# Designing a nanobody against an ArsR family regulator

The target is an ArsR family transcriptional regulator from unclassified Acidovorax, possibly a single domain of it.

Target sequence: MTRAPALRKLLAVEPLYRDEIFEVMGGQRIHVLQAIDELKRSGDLDTPGGPKHFRCRYRLTPKGRARAFGSPA

Starting nanobody, numbered sequentially along the chain: EVQLLESGGGLVQPGGSLRLSCAASGRISDLNALAWFRQAPGKERELVSEIYSFGSTDYADSVKGRFTISRDNSKNTLYLQMNSLKPEDTAVYYCNARRRVGAGPYEYWGQGTLVTVSS

This is the structural model for those sequences.
Amino acid sequence: MTRAPALRKLLAVEPLYRDEIFEVMGGQRIHVLQAIDELKRSGDLDTPGGPKHFRCRYRLTPKGRARAFGSPA
Amino acid sequence: EVQLLESGGGLVQPGGSLRLSCAASGRISDLNALAWFRQAPGKERELVSEIYSFGSTDYADSVKGRFTISRDNSKNTLYLQMNSLKPEDTAVYYCNARRRVGAGPYEYWGQGTLVTVSS
């Protein structure tokens, strides 16, 4: 069980740098990294650009935003 | 709770300009993100532009170079300057705000203001 749902809700509010994600979510970094990877694989999280954009903020895709604010039906 | 009220919509000819305003009942400096969305008849609501608490902005490709989002914390107001308006910009424009409280995201919407671009 990963922390992906919590991360989705966090990023729904605003995009964040990776260090900010670690700070707000707390806990072990490996679990946060696993949540990031899960959201990337599901298409909910946009990946920062290539090497020269490594300091970009992590941002939900439109799909990810819809799931973060959607009703749990 | 945050209440949002849009104004500044109206009828304008193609190529014209309008400035939309969104007044907030709470302090907009406490909000993590502010945005404009729009919904044309028969279409899904789409993101137009966002501005974040850290100052950066994003725009939909269809409005880049024509629209400018800004905020004035002292007036508790979000703005959308719309230039070079086209008929396809016709829509109801909604103000949106998002805030993090504890673990949960919170989202607030205005009632919308109609922009009609037509000859």

All structures and effects here are computed predictions, with no laboratory measurement behind them.

## The binder's CDR loops

What does A33M+R100G do to the starting nanobody? The pair is disfavored by the calculation. It lengthens a CDR1 side chain and removes a long, positive one from CDR3. Neither design is placed reliably on the target, so contacts cannot explain the difference, and the starting sequence remains the current lead.

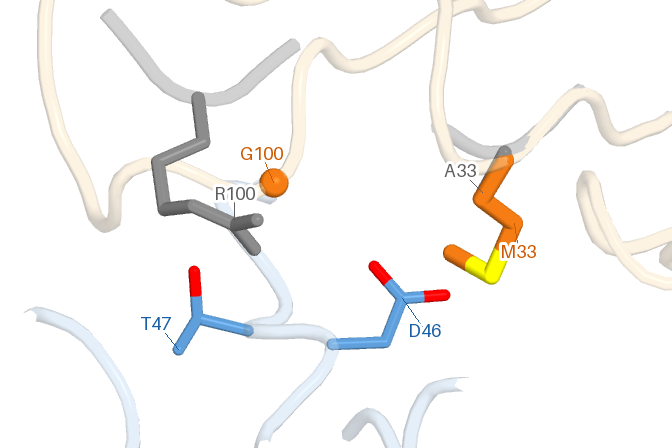
R100G and A33M near target D46 and T47, with the old binder laid onto the new pose; old side chains are gray, new ones orange and target residues blue. Throughout, dashed lines are the polar contacts of just the one model drawn; the text follows the consensus of the predictions, so the two can differ.

How does S53K+P105Y fare? This candidate comes out behind in the prediction. It adds a positive charge to CDR2 and swaps a rigid CDR3 proline for a large aromatic ring. The binding position is still uncertain, leaving no contacts to account for the result.

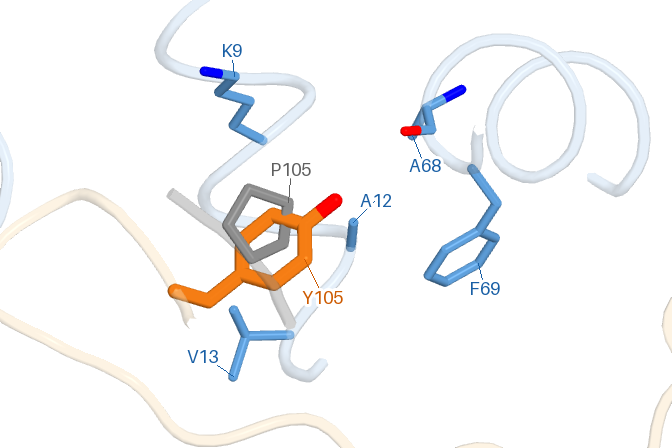
P105Y with target K9, A12, V13, A68 and F69.

What about S53N+P105V at the same positions? Predicted binding is stronger, and this becomes the current lead. A credible pose now appears, with binder V105 resting against target K9 and V13, while binder N53 makes no consistent contact. A compact, nonpolar valine plausibly suits both the target's valine and the hydrocarbon stem of its lysine, though the two changes are not tested separately.

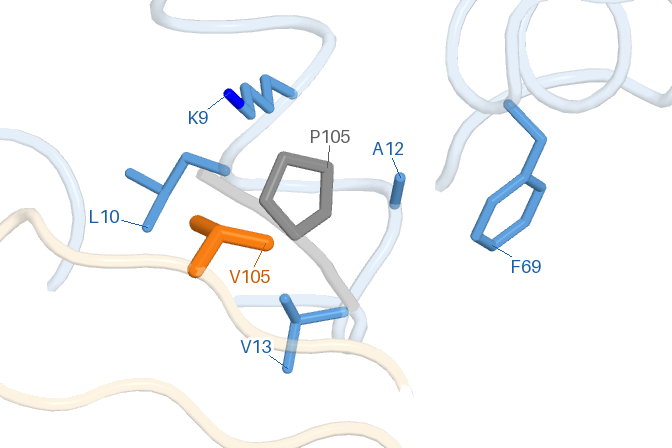
P105V with target K9, L10, A12, V13 and F69.

## Side chains around the target's V13

Can the current lead accommodate F54G+R100K? The pair is predicted to destabilize the complex severely. Before the change, binder F54 in CDR2 lies against target P15 and R57, and binder R100 packs on target L10, V13 and V24. Afterward there is no dependable pose. Glycine removes the ring altogether, while lysine keeps the charge but lacks arginine's broad, flat tip. Either loss could matter.

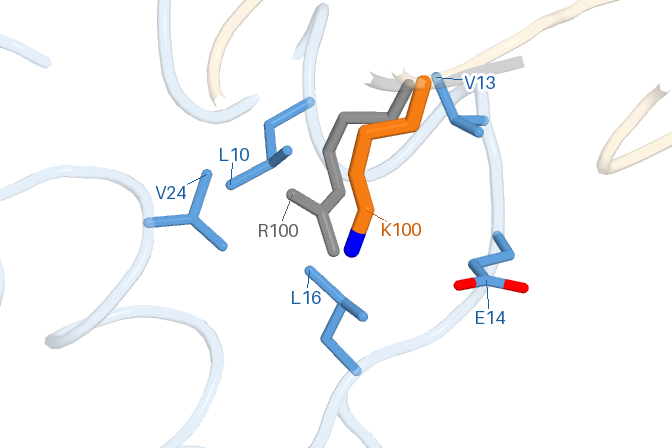
R100K with target L10, V13, E14, L16 and V24.

What follows from N32A+A33Y in CDR1? Predicted binding is weaker. In the current lead, binder N32 packs against target V13 and E14 and hydrogen bonds to E14, while binder A33 only grazes target V13. The candidate cannot be placed with confidence. Alanine lacks the amide for that hydrogen bond, and tyrosine may be too bulky next door.

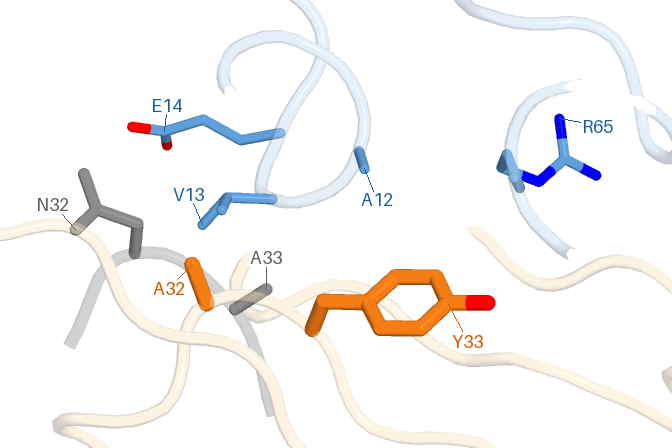
N32A and A33Y with target A12, V13, E14 and R65.

Does G104S+E107D in CDR3 make a difference? The prediction is essentially unchanged, and the current lead stays. Binder position 104 has no steady contact as either glycine or serine. Binder E107 touches target F69, and the shorter aspartate gives that up. An acidic side chain is a poor partner for a phenyl ring, so this contact probably contributes little.

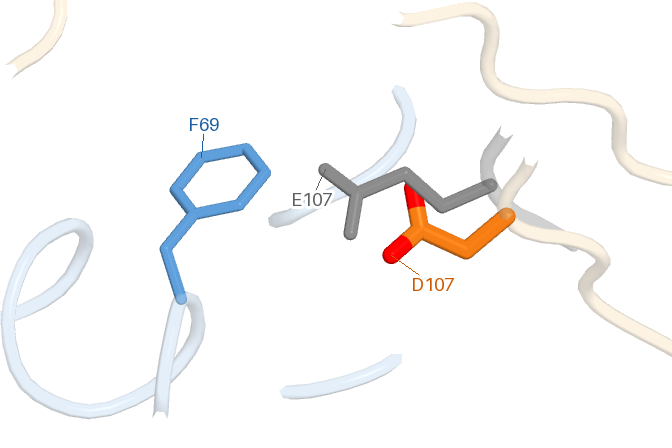
E107D with target F69.

How does the calculation treat A33N+R100Q? It strongly disfavors the pair, and no reliable pose remains. Asparagine puts a larger, polar group where binder A33 brushes target V13. Glutamine is neutral and shorter than binder R100, which spans target L10, V13 and V24. Every replacement of R100 so far has fared poorly, suggesting that arginine's reach and shape matter, but each came with another change.

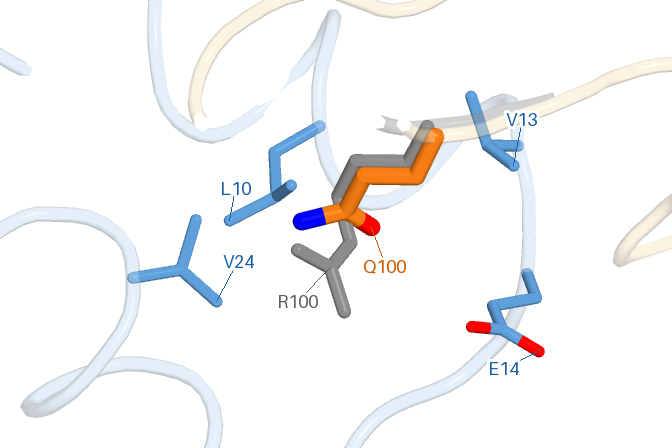
R100Q laid onto the earlier design's pose, with target L10, V13, E14 and V24.

## Binder position 107 and sites in CDR1 and CDR2

What happens with D58N+E107W? The candidate comes out far ahead in the prediction and becomes the current lead. Where binder E107 touched only target F69, W107 packs against target K9, A12, V13, A68 and F69. These helical residues offer a largely nonpolar surface that suits a broad indole ring. In CDR2, binder D58 had no steady contact, and N58 lightly touches target R59.

Other contacts change too. Binder F37 now packs on target R65, and binder E50 forms a salt bridge with target R59. Binder R98 gains a hydrogen bond to the backbone of target V13 and no longer sits near the like charge of target R65. The tryptophan is the likelier source of the gain, although it is not isolated from D58N.

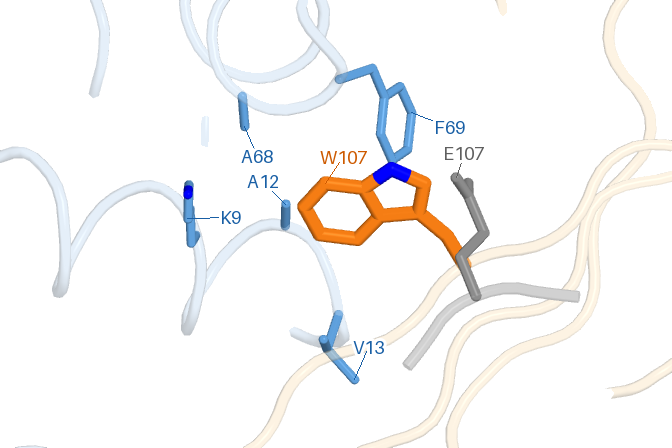
E107W with target K9, A12, V13, A68 and F69.

Where does D30N+N53S leave the design? It is predicted to be tolerated, with no clear gain, so the current lead is kept. Binder position 30 in CDR1 makes no steady contact with or without its charge. Serine restored at binder position 53 just reaches target E14, whereas asparagine had no regular partner. This hints that the earlier benefit of S53N+P105V came mainly from the valine.

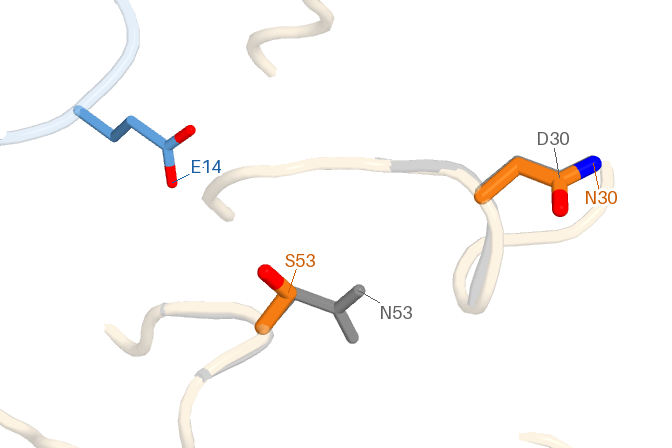
N53S and D30N with target E14.

## Binder positions 50 and 98 and the surrounding loops

What is the effect of E50D+R98S? Predicted binding is much weaker. Binder E50 in CDR2 loses its salt bridge with target R59, and the shorter D50 pairs with target R65 instead. In CDR3, binder S98 still touches target V13 and F69 but lacks the hydrogen bonds that R98 makes to the backbone of target A12 and V13.

The pose also shifts. Binder F37 gains packing on target A66, binder R45 hydrogen bonds to the backbone of target G70, and binder Y52 hydrogen bonds to target R65. Meanwhile, binder N32 and Y52 both lose contact with target E14. The new contacts apparently do not make up for the old ones, which suggests that side-chain length helps set the binder's position.

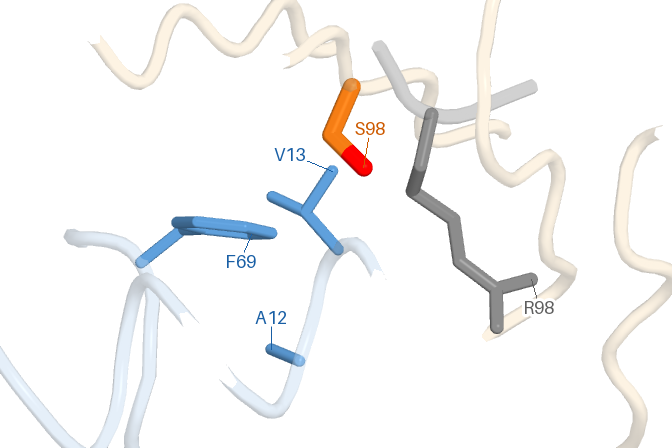
R98S with target A12, V13 and F69.

Does I28T+D30N in CDR1 matter? The calculation sees little difference, and the current lead stands. One change makes a nonpolar side chain polar and the other removes a charge, but neither position contacts the target steadily before or after. This stretch of the loop seems to lie outside the interface.

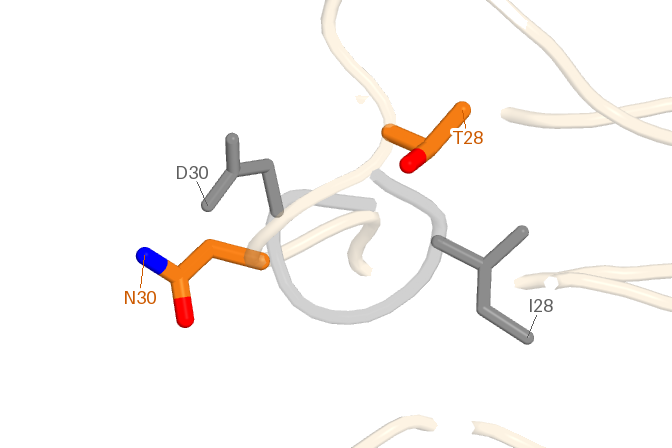
I28T and D30N, with no target residue close enough to be drawn.

How does N58I+R98Y compare with the current lead? It falls far behind in the prediction and has no trustworthy pose. Binder N58 only skims target R59, whereas binder R98 packs on target V13 and F69 and hydrogen bonds to the backbone of target A12 and V13. Tyrosine offers a packing surface but cannot reproduce arginine's array of hydrogen-bond donors, making it the more likely culprit.

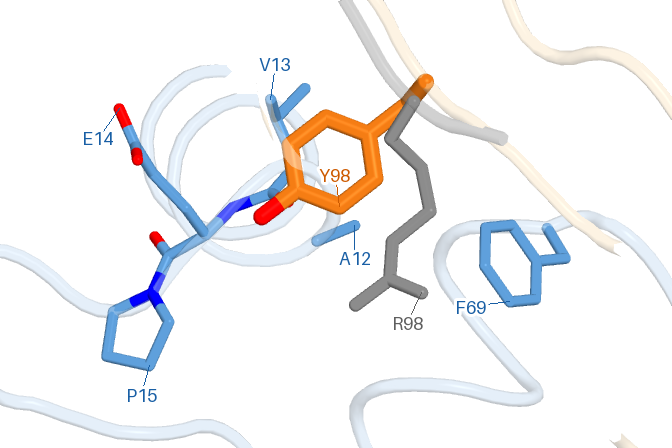
R98Y laid onto the earlier design's pose, with target A12, V13, E14, P15 and F69.

What does Y52W+R98L bring? The pair is predicted to be very damaging, and the binder's placement becomes uncertain. In CDR2, binder Y52 rests on target E14 and P15 and hydrogen bonds to target R59. Tryptophan is bulkier and has no hydroxyl, while leucine at binder position 98 has no side-chain donor for the target backbone. Both changes remove polar groups that appear useful, so their effects cannot be separated.

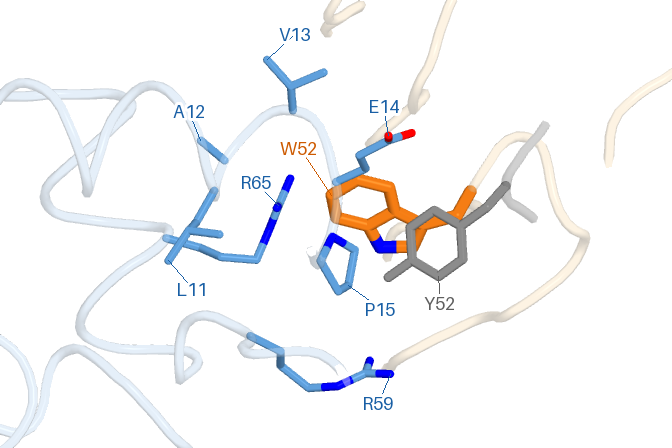
Y52W with target L11, A12, V13, E14, P15, R59 and R65.

## CDR3 beside the target's helices

What comes of R98Q+W107N? The calculation heavily disfavors it and finds no convincing pose. Glutamine can donate hydrogen bonds, but may not reach the backbone of target A12 and V13 as binder R98 does. Asparagine is small and polar, and is unlikely to cover the surface that binder W107 spans between target K9 and F69.

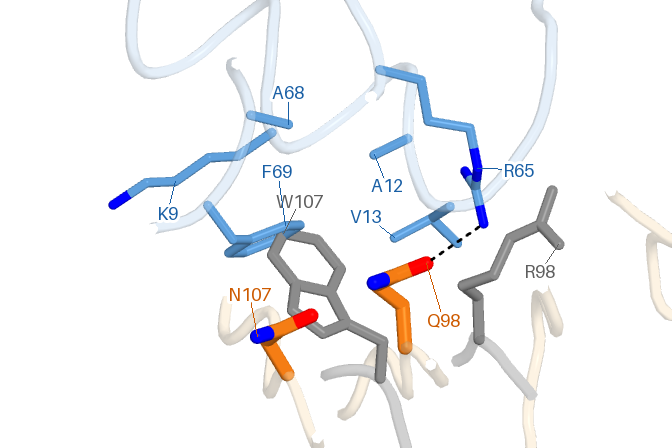
R98Q and W107N with target K9, A12, V13, R65, A68 and F69.

How does the complex respond to G102P+W107K? The pair is predicted to destabilize it greatly, leaving no well-defined pose. Binder G102 has only a glancing contact with target V24, but proline could restrict the shape of the loop. Lysine replaces binder W107's broad ring with a narrow, flexible chain and may bring a positive charge near target K9. The result fits a need for nonpolar bulk here, though the proline may share the blame.

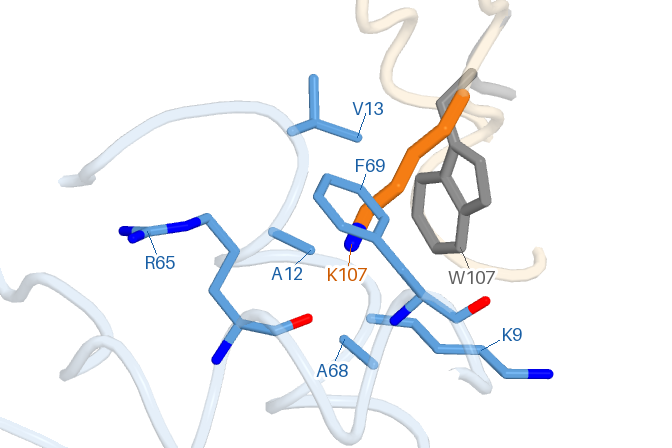
W107K laid onto the earlier design's pose, with target K9, A12, V13, R65, A68 and F69.

What does E50H+V105L do? Predicted binding is far weaker, and the pose is no longer reliable. Histidine lacks the negative charge that pairs binder E50 with target R59. Leucine stays nonpolar but is longer than binder V105 and may fit less well against target K9 and V13. The lost salt bridge alone could explain the result, so leucine's own effect remains open.

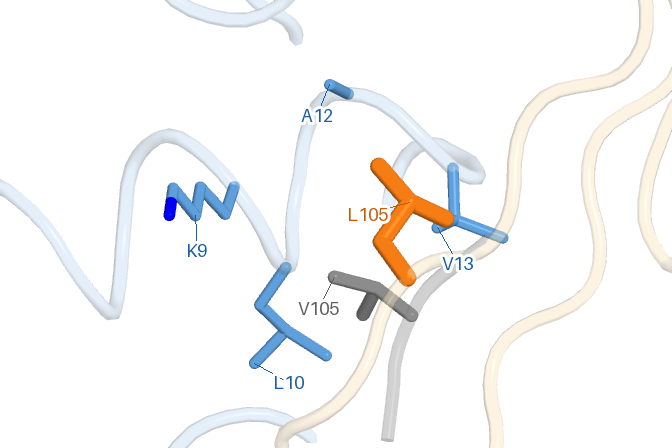
V105L laid onto the earlier design's pose, with target K9, L10, A12 and V13.

## What this target wants from a binder

The best design carries S53N+D58N+P105V+E107W. It comes out far ahead of the starting nanobody in the prediction, and its modelled interface is moderately confident.

Final sequence: EVQLLESGGGLVQPGGSLRLSCAASGRISDLNALAWFRQAPGKERELVSEIYNFGSTNYADSVKGRFTISRDNSKNTLYLQMNSLKPEDTAVYYCNARRRVGAGVYWYWGQGTLVTVSS

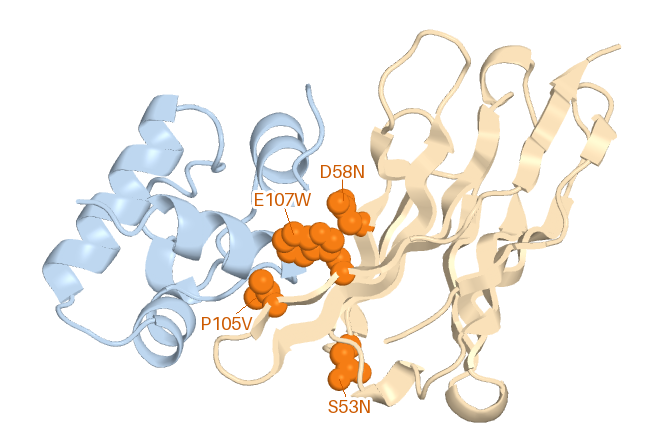
The whole final complex, with the target pale blue, the binder pale orange and side chains that differ from the start shown as orange spheres.

The predictions favor nonpolar cover for the target's helical surface. That means a large aromatic at binder position 107, with tryptophan against target K9, A12, V13, A68 and F69, and a compact valine at 105 against target K9 and V13. The binder's framework extends this cover, with W109 on target F69, and F37 and L47 on target R65.

They also favor keeping the long CDR3 arginines. Binder R98 hydrogen bonds to the backbone of target A12 and V13, and binder R100 packs on target L10 and V24. Along the target's loops, the preferred binder residues are N32, whose amide meets target E14; E50, whose acid reaches target R59; Y52, which packs on target E14 and P15 and hydrogen bonds to target R59; and F54, whose ring lies on target P15 and R57.

Binder positions 28, 30, 53 and 104 appear to accept modest polar substitutions. The predictions argue against enlarging binder A33, replacing either of those arginines, shortening or neutralizing E50, stripping the ring from F54, or exchanging W107 for a polar or charged side chain. Because every candidate pairs two changes, these preferences for individual positions remain inferences.